# A minibinder at the surface of NatC

The starting design is an 88-residue helical minibinder against the eukaryotic N-terminal methionine N(alpha)-acetyltransferase NatC.

Target sequence, possibly a single domain: MSQSPITYVPYENEHQLPAIIRLIENDLSEPYSVYTYRYFIHNWPHLCFLAMDKETCVGVIICKLDPHKDRQRGYIAMLAVAKDYRKRAIGSTLVEKAVHAMKKEKADEVVLETEFTNLGALGLYQRLGFIKDKRLYRYYLNGVDAFRLKLFCRTMVKD

Starting binder sequence: GFKELAQKIKDSPAMQNLKKEEKRLRESGEGTVRALMHKLMKVLDKLFEKYKATTEQIYKILGVKINLFQEGDPNDSVDDFFEELEKQ

Computed backbone of the complex, before any changes:
């Protein structure tokens, strides 16, 4: 049975925000502050990508790229894929697009946190070359540890 | 300006209550970095509204919060947040 194709678009305007917020809030017991979503998207709209099934947003990735110590560090703040759309490589594709964009802007590394028991996320990121960087003790609201995952980037300047 | 907003937030009753709650959580051993960040964000949301913070001011404060707490150090505190904010 054929599925409709998924298209991937960058964030372009504020009319996309309600769909992004709804998608993210389905994965959490408490709503995030609108200011937090707007902070990332305002500063790094080109690092925010939406996965679309026609007019429906079914996936989103939200990132930042900022100096961290002596490195340019990409950060994946949020990756969400609608439950009915999982197992279609949408999450992997969103991460690849965001990492590609961050590498074009000279990111030295990309990091994120996930629950240390989230085998699905761990598998997704590890298949994309992320490694476990450290374990963050009682990082989440429910007291669960996180893994900090890190991808080491290769700069385009070094040809 | 920004320094006046930061000082009003720091001195607010809501923020002082959060600092007392932070202290109790640390002494009990039940606090988490994420719980503190979550509670801090709820207080900030309310105060941004109350003090009519501009978008630029809000993003500056959020940038400090996110950058400070992103390492997940359980010893990062509300006092550390304001210390970093004063450097802005």

All structures and effects on binding here are computed by a predictive model, so they are plausible estimates and not measurements.

The binder meets the target through helices 3 and 4. At the start of helix 3, its Arg34 and His38 rest on the target loop that runs from Arg138 to Leu141. Further along, its Met41 and Asp45 meet target Ser33. Binder Phe48, Ile58, Tyr59, Leu62 and Ile66 cover an aromatic helical patch built around target Tyr35, Tyr39 and Phe40. At the edge, binder Asn67, Gln70 and Glu71 make polar contacts with target Lys64, His68, Arg73 and Arg148.

Each round changes the binder and compares it with the baseline, the best design so far.

## Helix 4 and the aromatic patch

Round 1 changes isoleucine 58 to tyrosine, and predicted binding deteriorates sharply relative to the baseline. Ile58 lies against target Tyr35, whereas the variant cannot be placed reliably on the target. A larger, rigid ring may not fit the space that a branched aliphatic side chain fills. Ile58 stays.

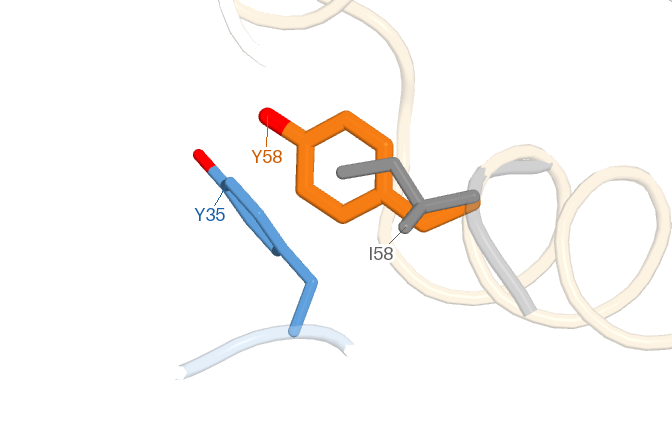
Isoleucine 58 to tyrosine beside target Tyr35, with the old side chain in gray, the new one in orange and the target in blue. Only one of the repeated predictions is pictured each time, with dashes for its possible hydrogen bonds; only those that persist from model to model count as bonds in the text.

In round 2, the modeled complex suggests that isoleucine 66 to valine loosens binding. Valine still touches target Tyr39 and Phe40 and also meets Lys64. Being one carbon smaller, it probably fills the space beside the rings less completely. The change is dropped.

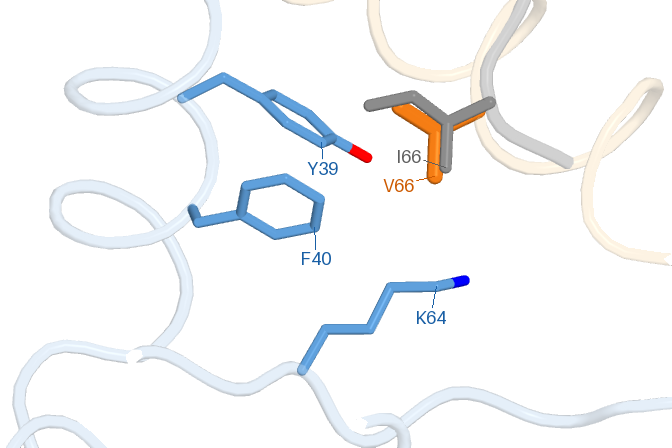
Isoleucine 66 to valine, with target Tyr39, Phe40 and Lys64.

The round 3 variant, glycine 63 to lysine, is predicted to be a worse binder than the baseline. Lysine leans on target Tyr39, which glycine only grazes. However, binder Asn67 loses its hydrogen bond to target Lys64, and binder Gln70 and Glu71 lose their links to target Arg148. The added bulk or charge may shift this end of helix 4, and Gly63 stays.

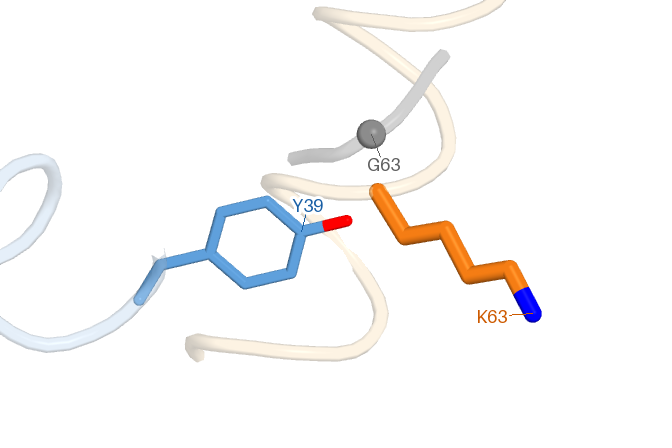
Glycine 63 to lysine, next to target Tyr39.

## The flanks of the interface

Swapped into the baseline together in round 4, histidine 38 to leucine and glutamine 70 to tyrosine severely impair predicted binding. Beforehand, His38 touches target Leu141 and the backbone of Gln70 hydrogen-bonds to target Arg148. Afterward, the model finds no dependable arrangement. The effects of the two changes cannot be separated, and neither is kept.

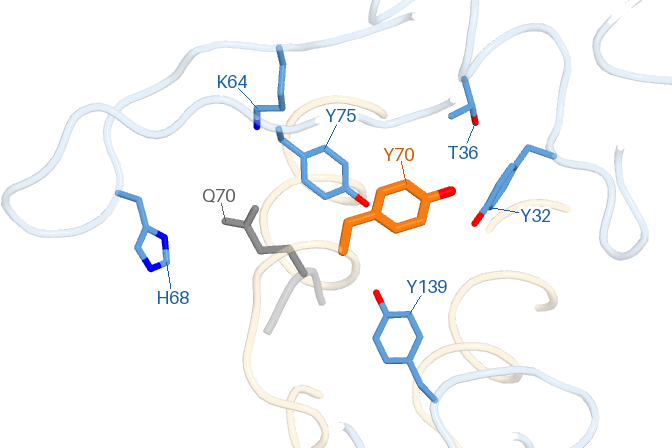
Glutamine 70 to tyrosine, with target residues including Lys64, His68 and Tyr75.

Introduced in round 5, isoleucine 66 to arginine produces a large loss in predicted binding. Isoleucine sits against target Tyr39 and Phe40, while the arginine variant's placement is uncertain. A long cation is probably a poor match for this nonpolar spot close to target Lys64 and Arg73. Ile66 is retained.

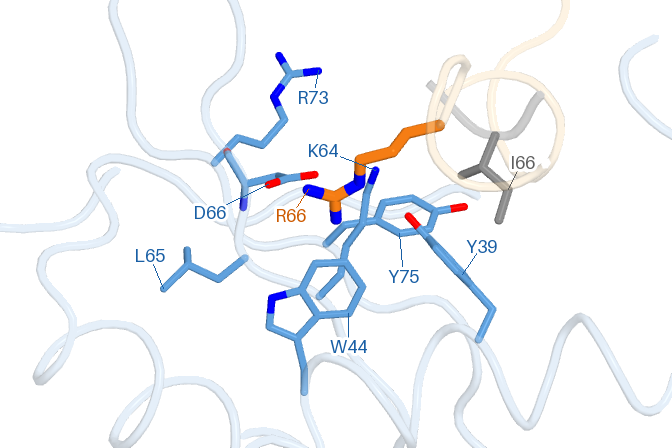
Isoleucine 66 to arginine, overlaid on the earlier design's pose, with target residues including Tyr39, Lys64 and Arg73.

## Helix 3, its leading loop and helix 4

Round 6 changes methionine 41 to leucine, and computed binding declines. Both side chains contact target Ser33, and the variant adds a contact between binder Ala35 and target Leu141. These contacts do not explain the decline. Met41 remains in the baseline.

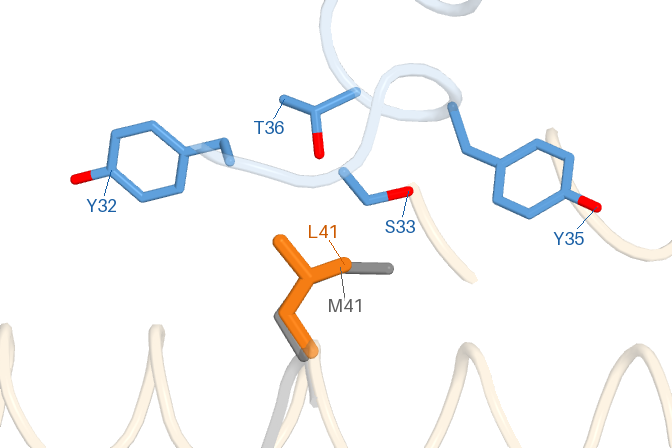
Methionine 41 to leucine, with target Tyr32, Ser33, Tyr35 and Thr36.

For round 7, the model suggests that threonine 32 to glutamine plus glycine 63 to methionine greatly loosens binding. In this baseline, Thr32 lies in a loop with no consistent target contact, and Gly63 just brushes target Tyr39. The variant has no trustworthy placement. Crowding at position 63 would agree with round 3, but either change could be responsible. Both are discarded.

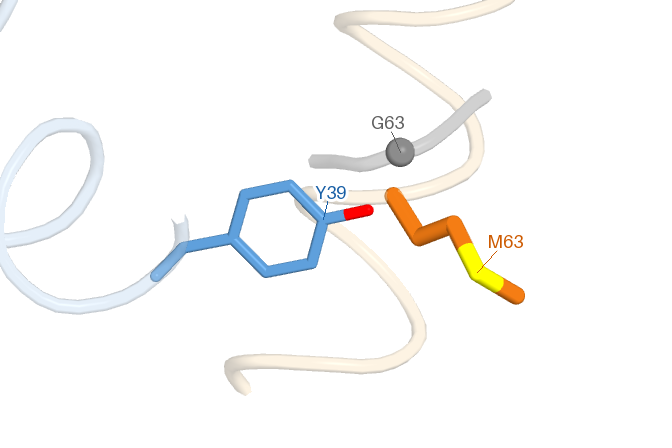
Glycine 63 to methionine, next to target Tyr39.

The round 8 variant, arginine 34 to lysine with methionine 41 to glutamine, is predicted to be a better binder than the baseline. Arg34 lies across target Tyr139, Tyr140 and Leu141. Lys34 keeps the tyrosine contacts and forms a backbone-to-backbone hydrogen bond with Tyr139, while Gln41 meets target Ser33 as methionine does. Binder Val33 also comes against target Tyr139, and binder Glu49 hydrogen-bonds to target Tyr35. Helix 3 may be seated better along its length, though neither change can be credited alone. Both enter the baseline.

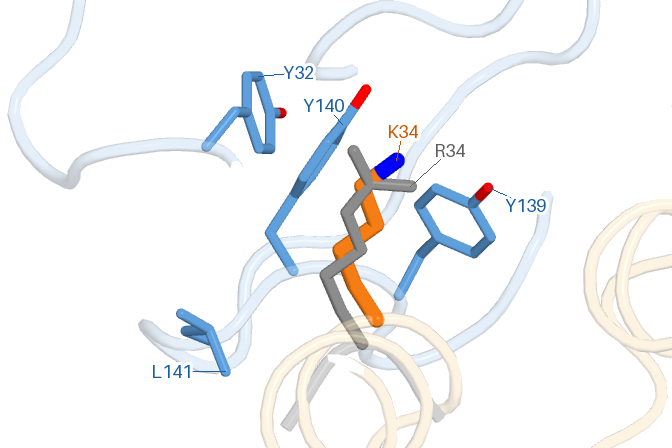
Arginine 34 to lysine, with target Tyr32, Tyr139, Tyr140 and Leu141.

## Around target Ser33

Swapped in for round 9, glutamine 41 to threonine impairs predicted binding. Glutamine rests on target Ser33, but the short, branched threonine only skims Ser33 and Thr36. A new hydrogen bond from binder Lys34 to target Tyr32 apparently does not make up for the lost reach. Gln41 stays.

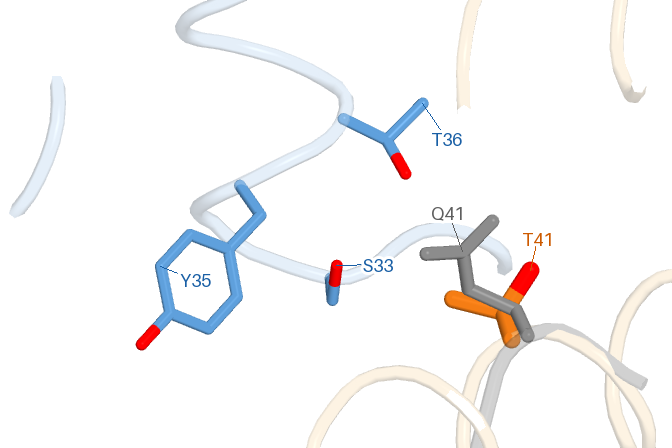
Glutamine 41 to threonine, with target Ser33, Tyr35 and Thr36.

In round 10, aspartate 45 to serine produces a loss in modeled binding. Serine stays against target Tyr35 but lacks aspartate's hydrogen bond to target Ser33, probably because it is too short. Binder Gln41 gains a contact with target Tyr32, which seems insufficient compensation. The baseline keeps Asp45.

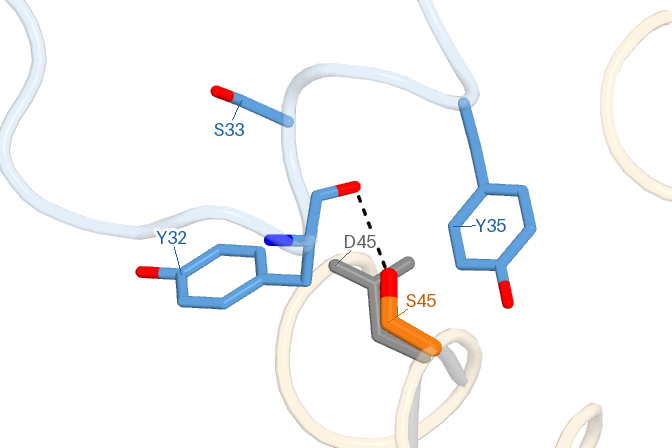
Aspartate 45 to serine, with target Tyr32, Ser33 and Tyr35.

## Beside the target's Arg138 to Leu141 loop

Round 11 changes glycine 31 to leucine, and predicted binding improves. Glycine only grazes target Arg138, leucine has no lasting target contact, and binder His38 leaves target Leu141, so the contacts offer no explanation. Replacing a flexible glycine might restrain the binder's loop, but that is conjecture. Leu31 is carried forward.

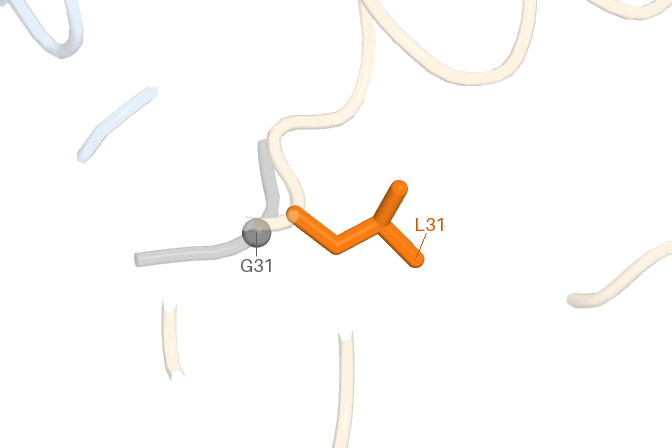
Glycine 31 to leucine, with no target residue near enough to be drawn.

In round 12, the modeled complex suggests that alanine 35 to lysine tightens binding. Alanine scarcely reaches target Leu141, whereas lysine lies against it. The hydrocarbon stretch of lysine can cover a nonpolar neighbor while its charged tip stays in water, which may account for the gain. Lys35 joins the baseline.

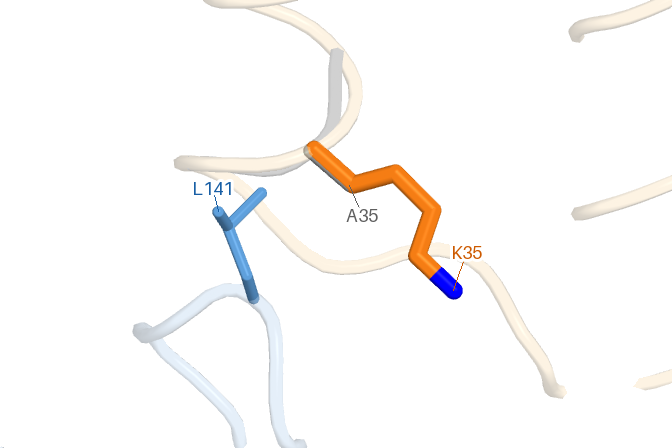
Alanine 35 to lysine, beside target Leu141.

The round 13 variant, lysine 35 to glutamate, is expected to bind less well than the baseline. Glutamate still touches target Leu141, and binder Gln41 gains a hydrogen bond to target Ser33, so no lost contact accounts for the result. The shorter hydrocarbon stretch or the reversed charge may matter. Lys35 stays.

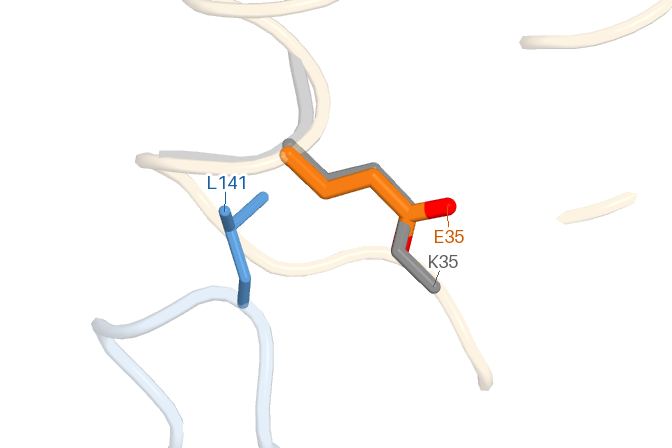
Lysine 35 to glutamate, beside target Leu141.

## The middle of helix 3 and the supporting scaffold

Placed in the baseline in round 14, glutamine 41 to histidine strongly impairs predicted binding. Both residues contact target Ser33, leaving the size of the loss unexplained. Taken with leucine and threonine, the result suggests that this site suits a flexible chain like glutamine or methionine better than a ring or an earlier branch. Gln41 is retained.

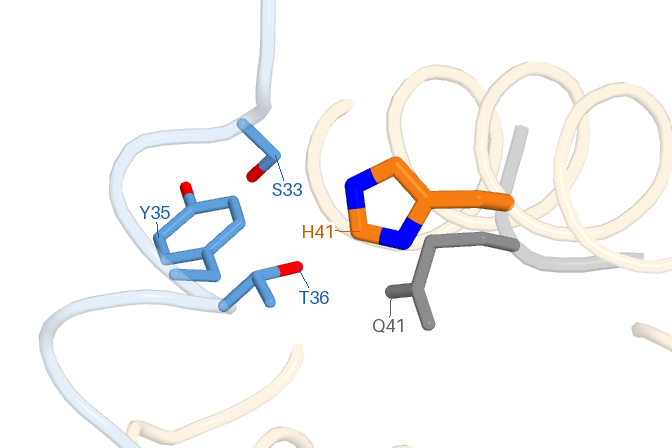
Glutamine 41 to histidine, with target Ser33, Tyr35 and Thr36.

Introduced in round 15, methionine 15 to isoleucine produces a large loss in computed binding. Met15 belongs to helix 2 and makes no persistent contact with the target, yet the variant cannot be positioned with confidence. Isoleucine branches close to the backbone and may disturb the fold that supports the binding helices. The change is dropped.

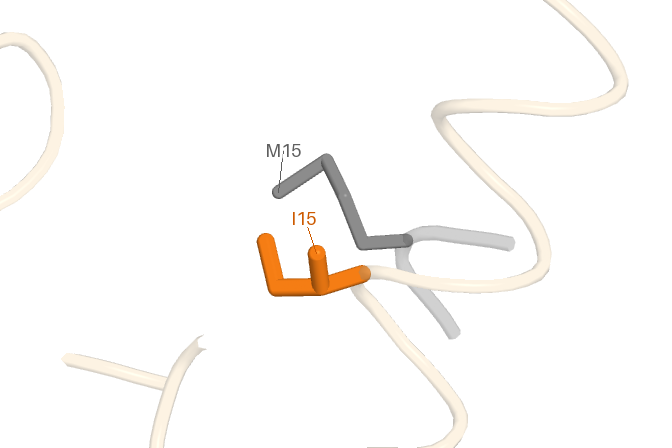
Methionine 15 to isoleucine, overlaid on the earlier design's pose, with no target residue close enough to show.

Round 16 changes aspartate 45 to tyrosine, and predicted binding deteriorates markedly. Tyrosine keeps the hydrogen bond to target Ser33 and the contact with Tyr35, and both it and binder Gln41 gain hydrogen bonds to target Thr36. However, Gln41 no longer rests on Ser33, and binder Phe48 and Glu49 both lose hold of target Tyr35. The bulky ring seems to make its own contacts at its neighbors' expense. Asp45 stays.

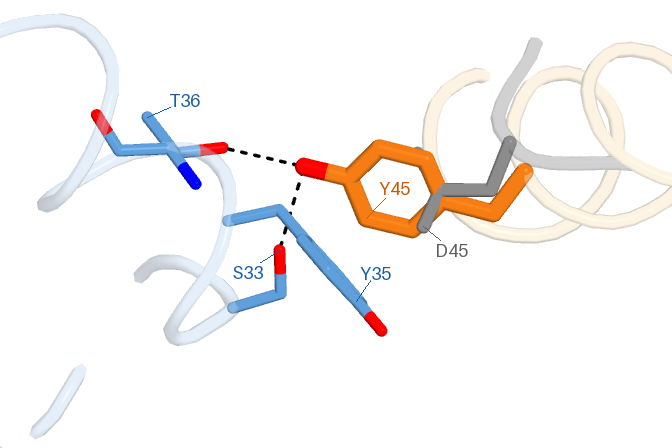
Aspartate 45 to tyrosine, with target Ser33, Tyr35 and Thr36.

## Near target Arg138 and Arg38

For round 17, the model suggests that threonine 32 to glutamate greatly loosens binding. In the current baseline, Thr32 sits against target Arg138 and Tyr140 and hydrogen-bonds to the Tyr140 backbone. Glutamate forms a salt bridge with Arg138 but gives up Tyr140, and binder Val33 loses target Tyr139. The close fit of a small hydroxyl side chain appears to be worth more here than a charge pair. Thr32 is kept.

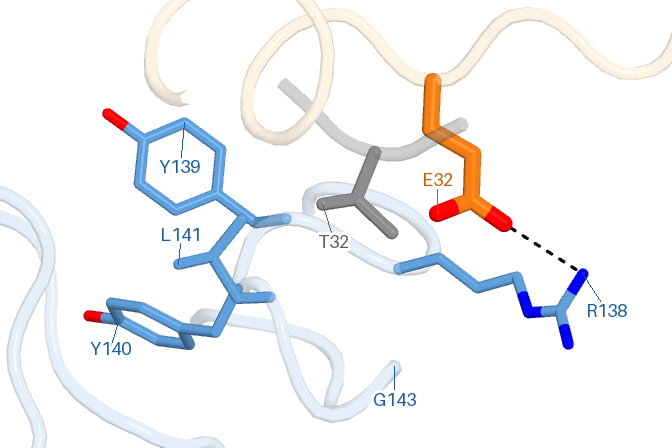
Threonine 32 to glutamate, with target Arg138, Tyr139, Tyr140, Leu141 and Gly143.

The round 18 variant, tyrosine 59 to arginine, is predicted to be a worse binder than the baseline. From helix 4, tyrosine spans target Arg38, Tyr39 and His42 and hydrogen-bonds to His42. Arginine keeps Tyr39 but trades the others for contact and a hydrogen bond with target Asn43. It probably covers the surface less well, and it may be repelled by target Arg38. Tyr59 stays.

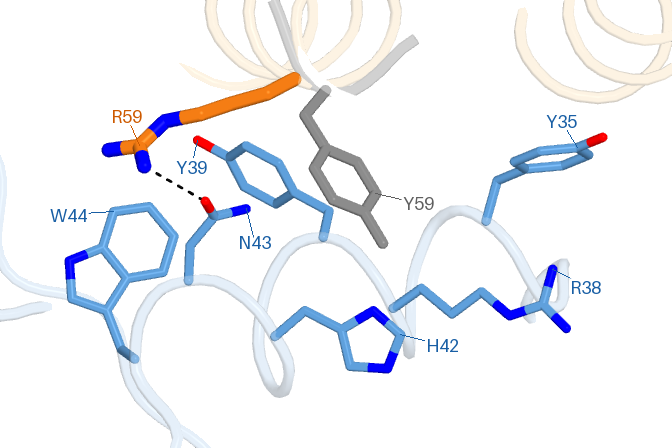
Tyrosine 59 to arginine, with target residues including Arg38, Tyr39, His42 and Asn43.

## The whole interface

The best design in the series is the round 12 variant, which is predicted to bind far better than the start and has a confidently modeled interface. It carries glycine 31 to leucine, arginine 34 to lysine, alanine 35 to lysine and methionine 41 to glutamine.

Final binder sequence: GFKELAQKIKDSPAMQNLKKEEKRLRESGELTVKKLMHKLQKVLDKLFEKYKATTEQIYKILGVKINLFQEGDPNDSVDDFFEELEKQ

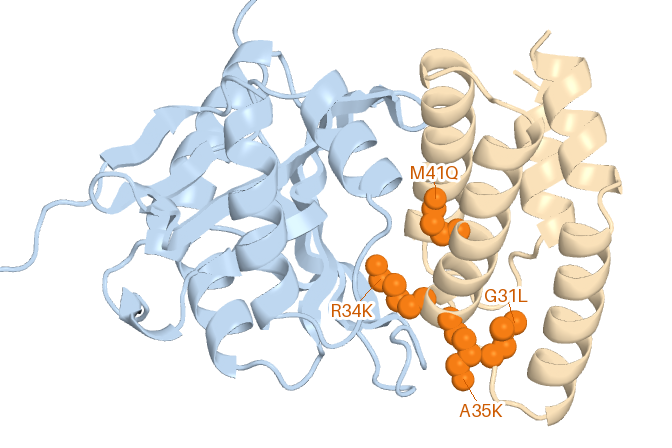
The final complex, with the target in pale blue, the binder in pale orange and the side chains that differ from the start as orange spheres.

Along the target's Arg138 to Leu141 loop, the predictions favor a close fit with hydrogen bonds to the target backbone. Binder Thr32 supplies a small hydroxyl group, Val33 and Lys34 lie against target Tyr139, and Lys35 reaches target Leu141. Leucine is preferred to glycine at binder position 31, despite having no steady contact.

Around target Ser33, they favor a flexible glutamine at binder position 41, although its gain is seen only together with Lys34, and a compact hydrogen-bond acceptor, aspartate, at 45. The aromatic patch is best served by the nonpolar and aromatic side chains of binder Phe48, Ile58, Tyr59, Leu62 and Ile66, with glycine at 63. Binder His38, Glu49, Asn67, Gln70 and Glu71 add polar contacts, but like Val33, Phe48 and Leu62, they are not tested individually.

The predictions disfavor extra bulk at binder positions 45, 58 and 63, shorter side chains at 41, 45 and 66, leucine or histidine at 41, arginine at 59 or 66, glutamate at 32 or 35, and isoleucine at scaffold position 15. Across this surface, they tend to favor preserving the fit of neighboring residues over adding a hydrogen bond or salt bridge that displaces them.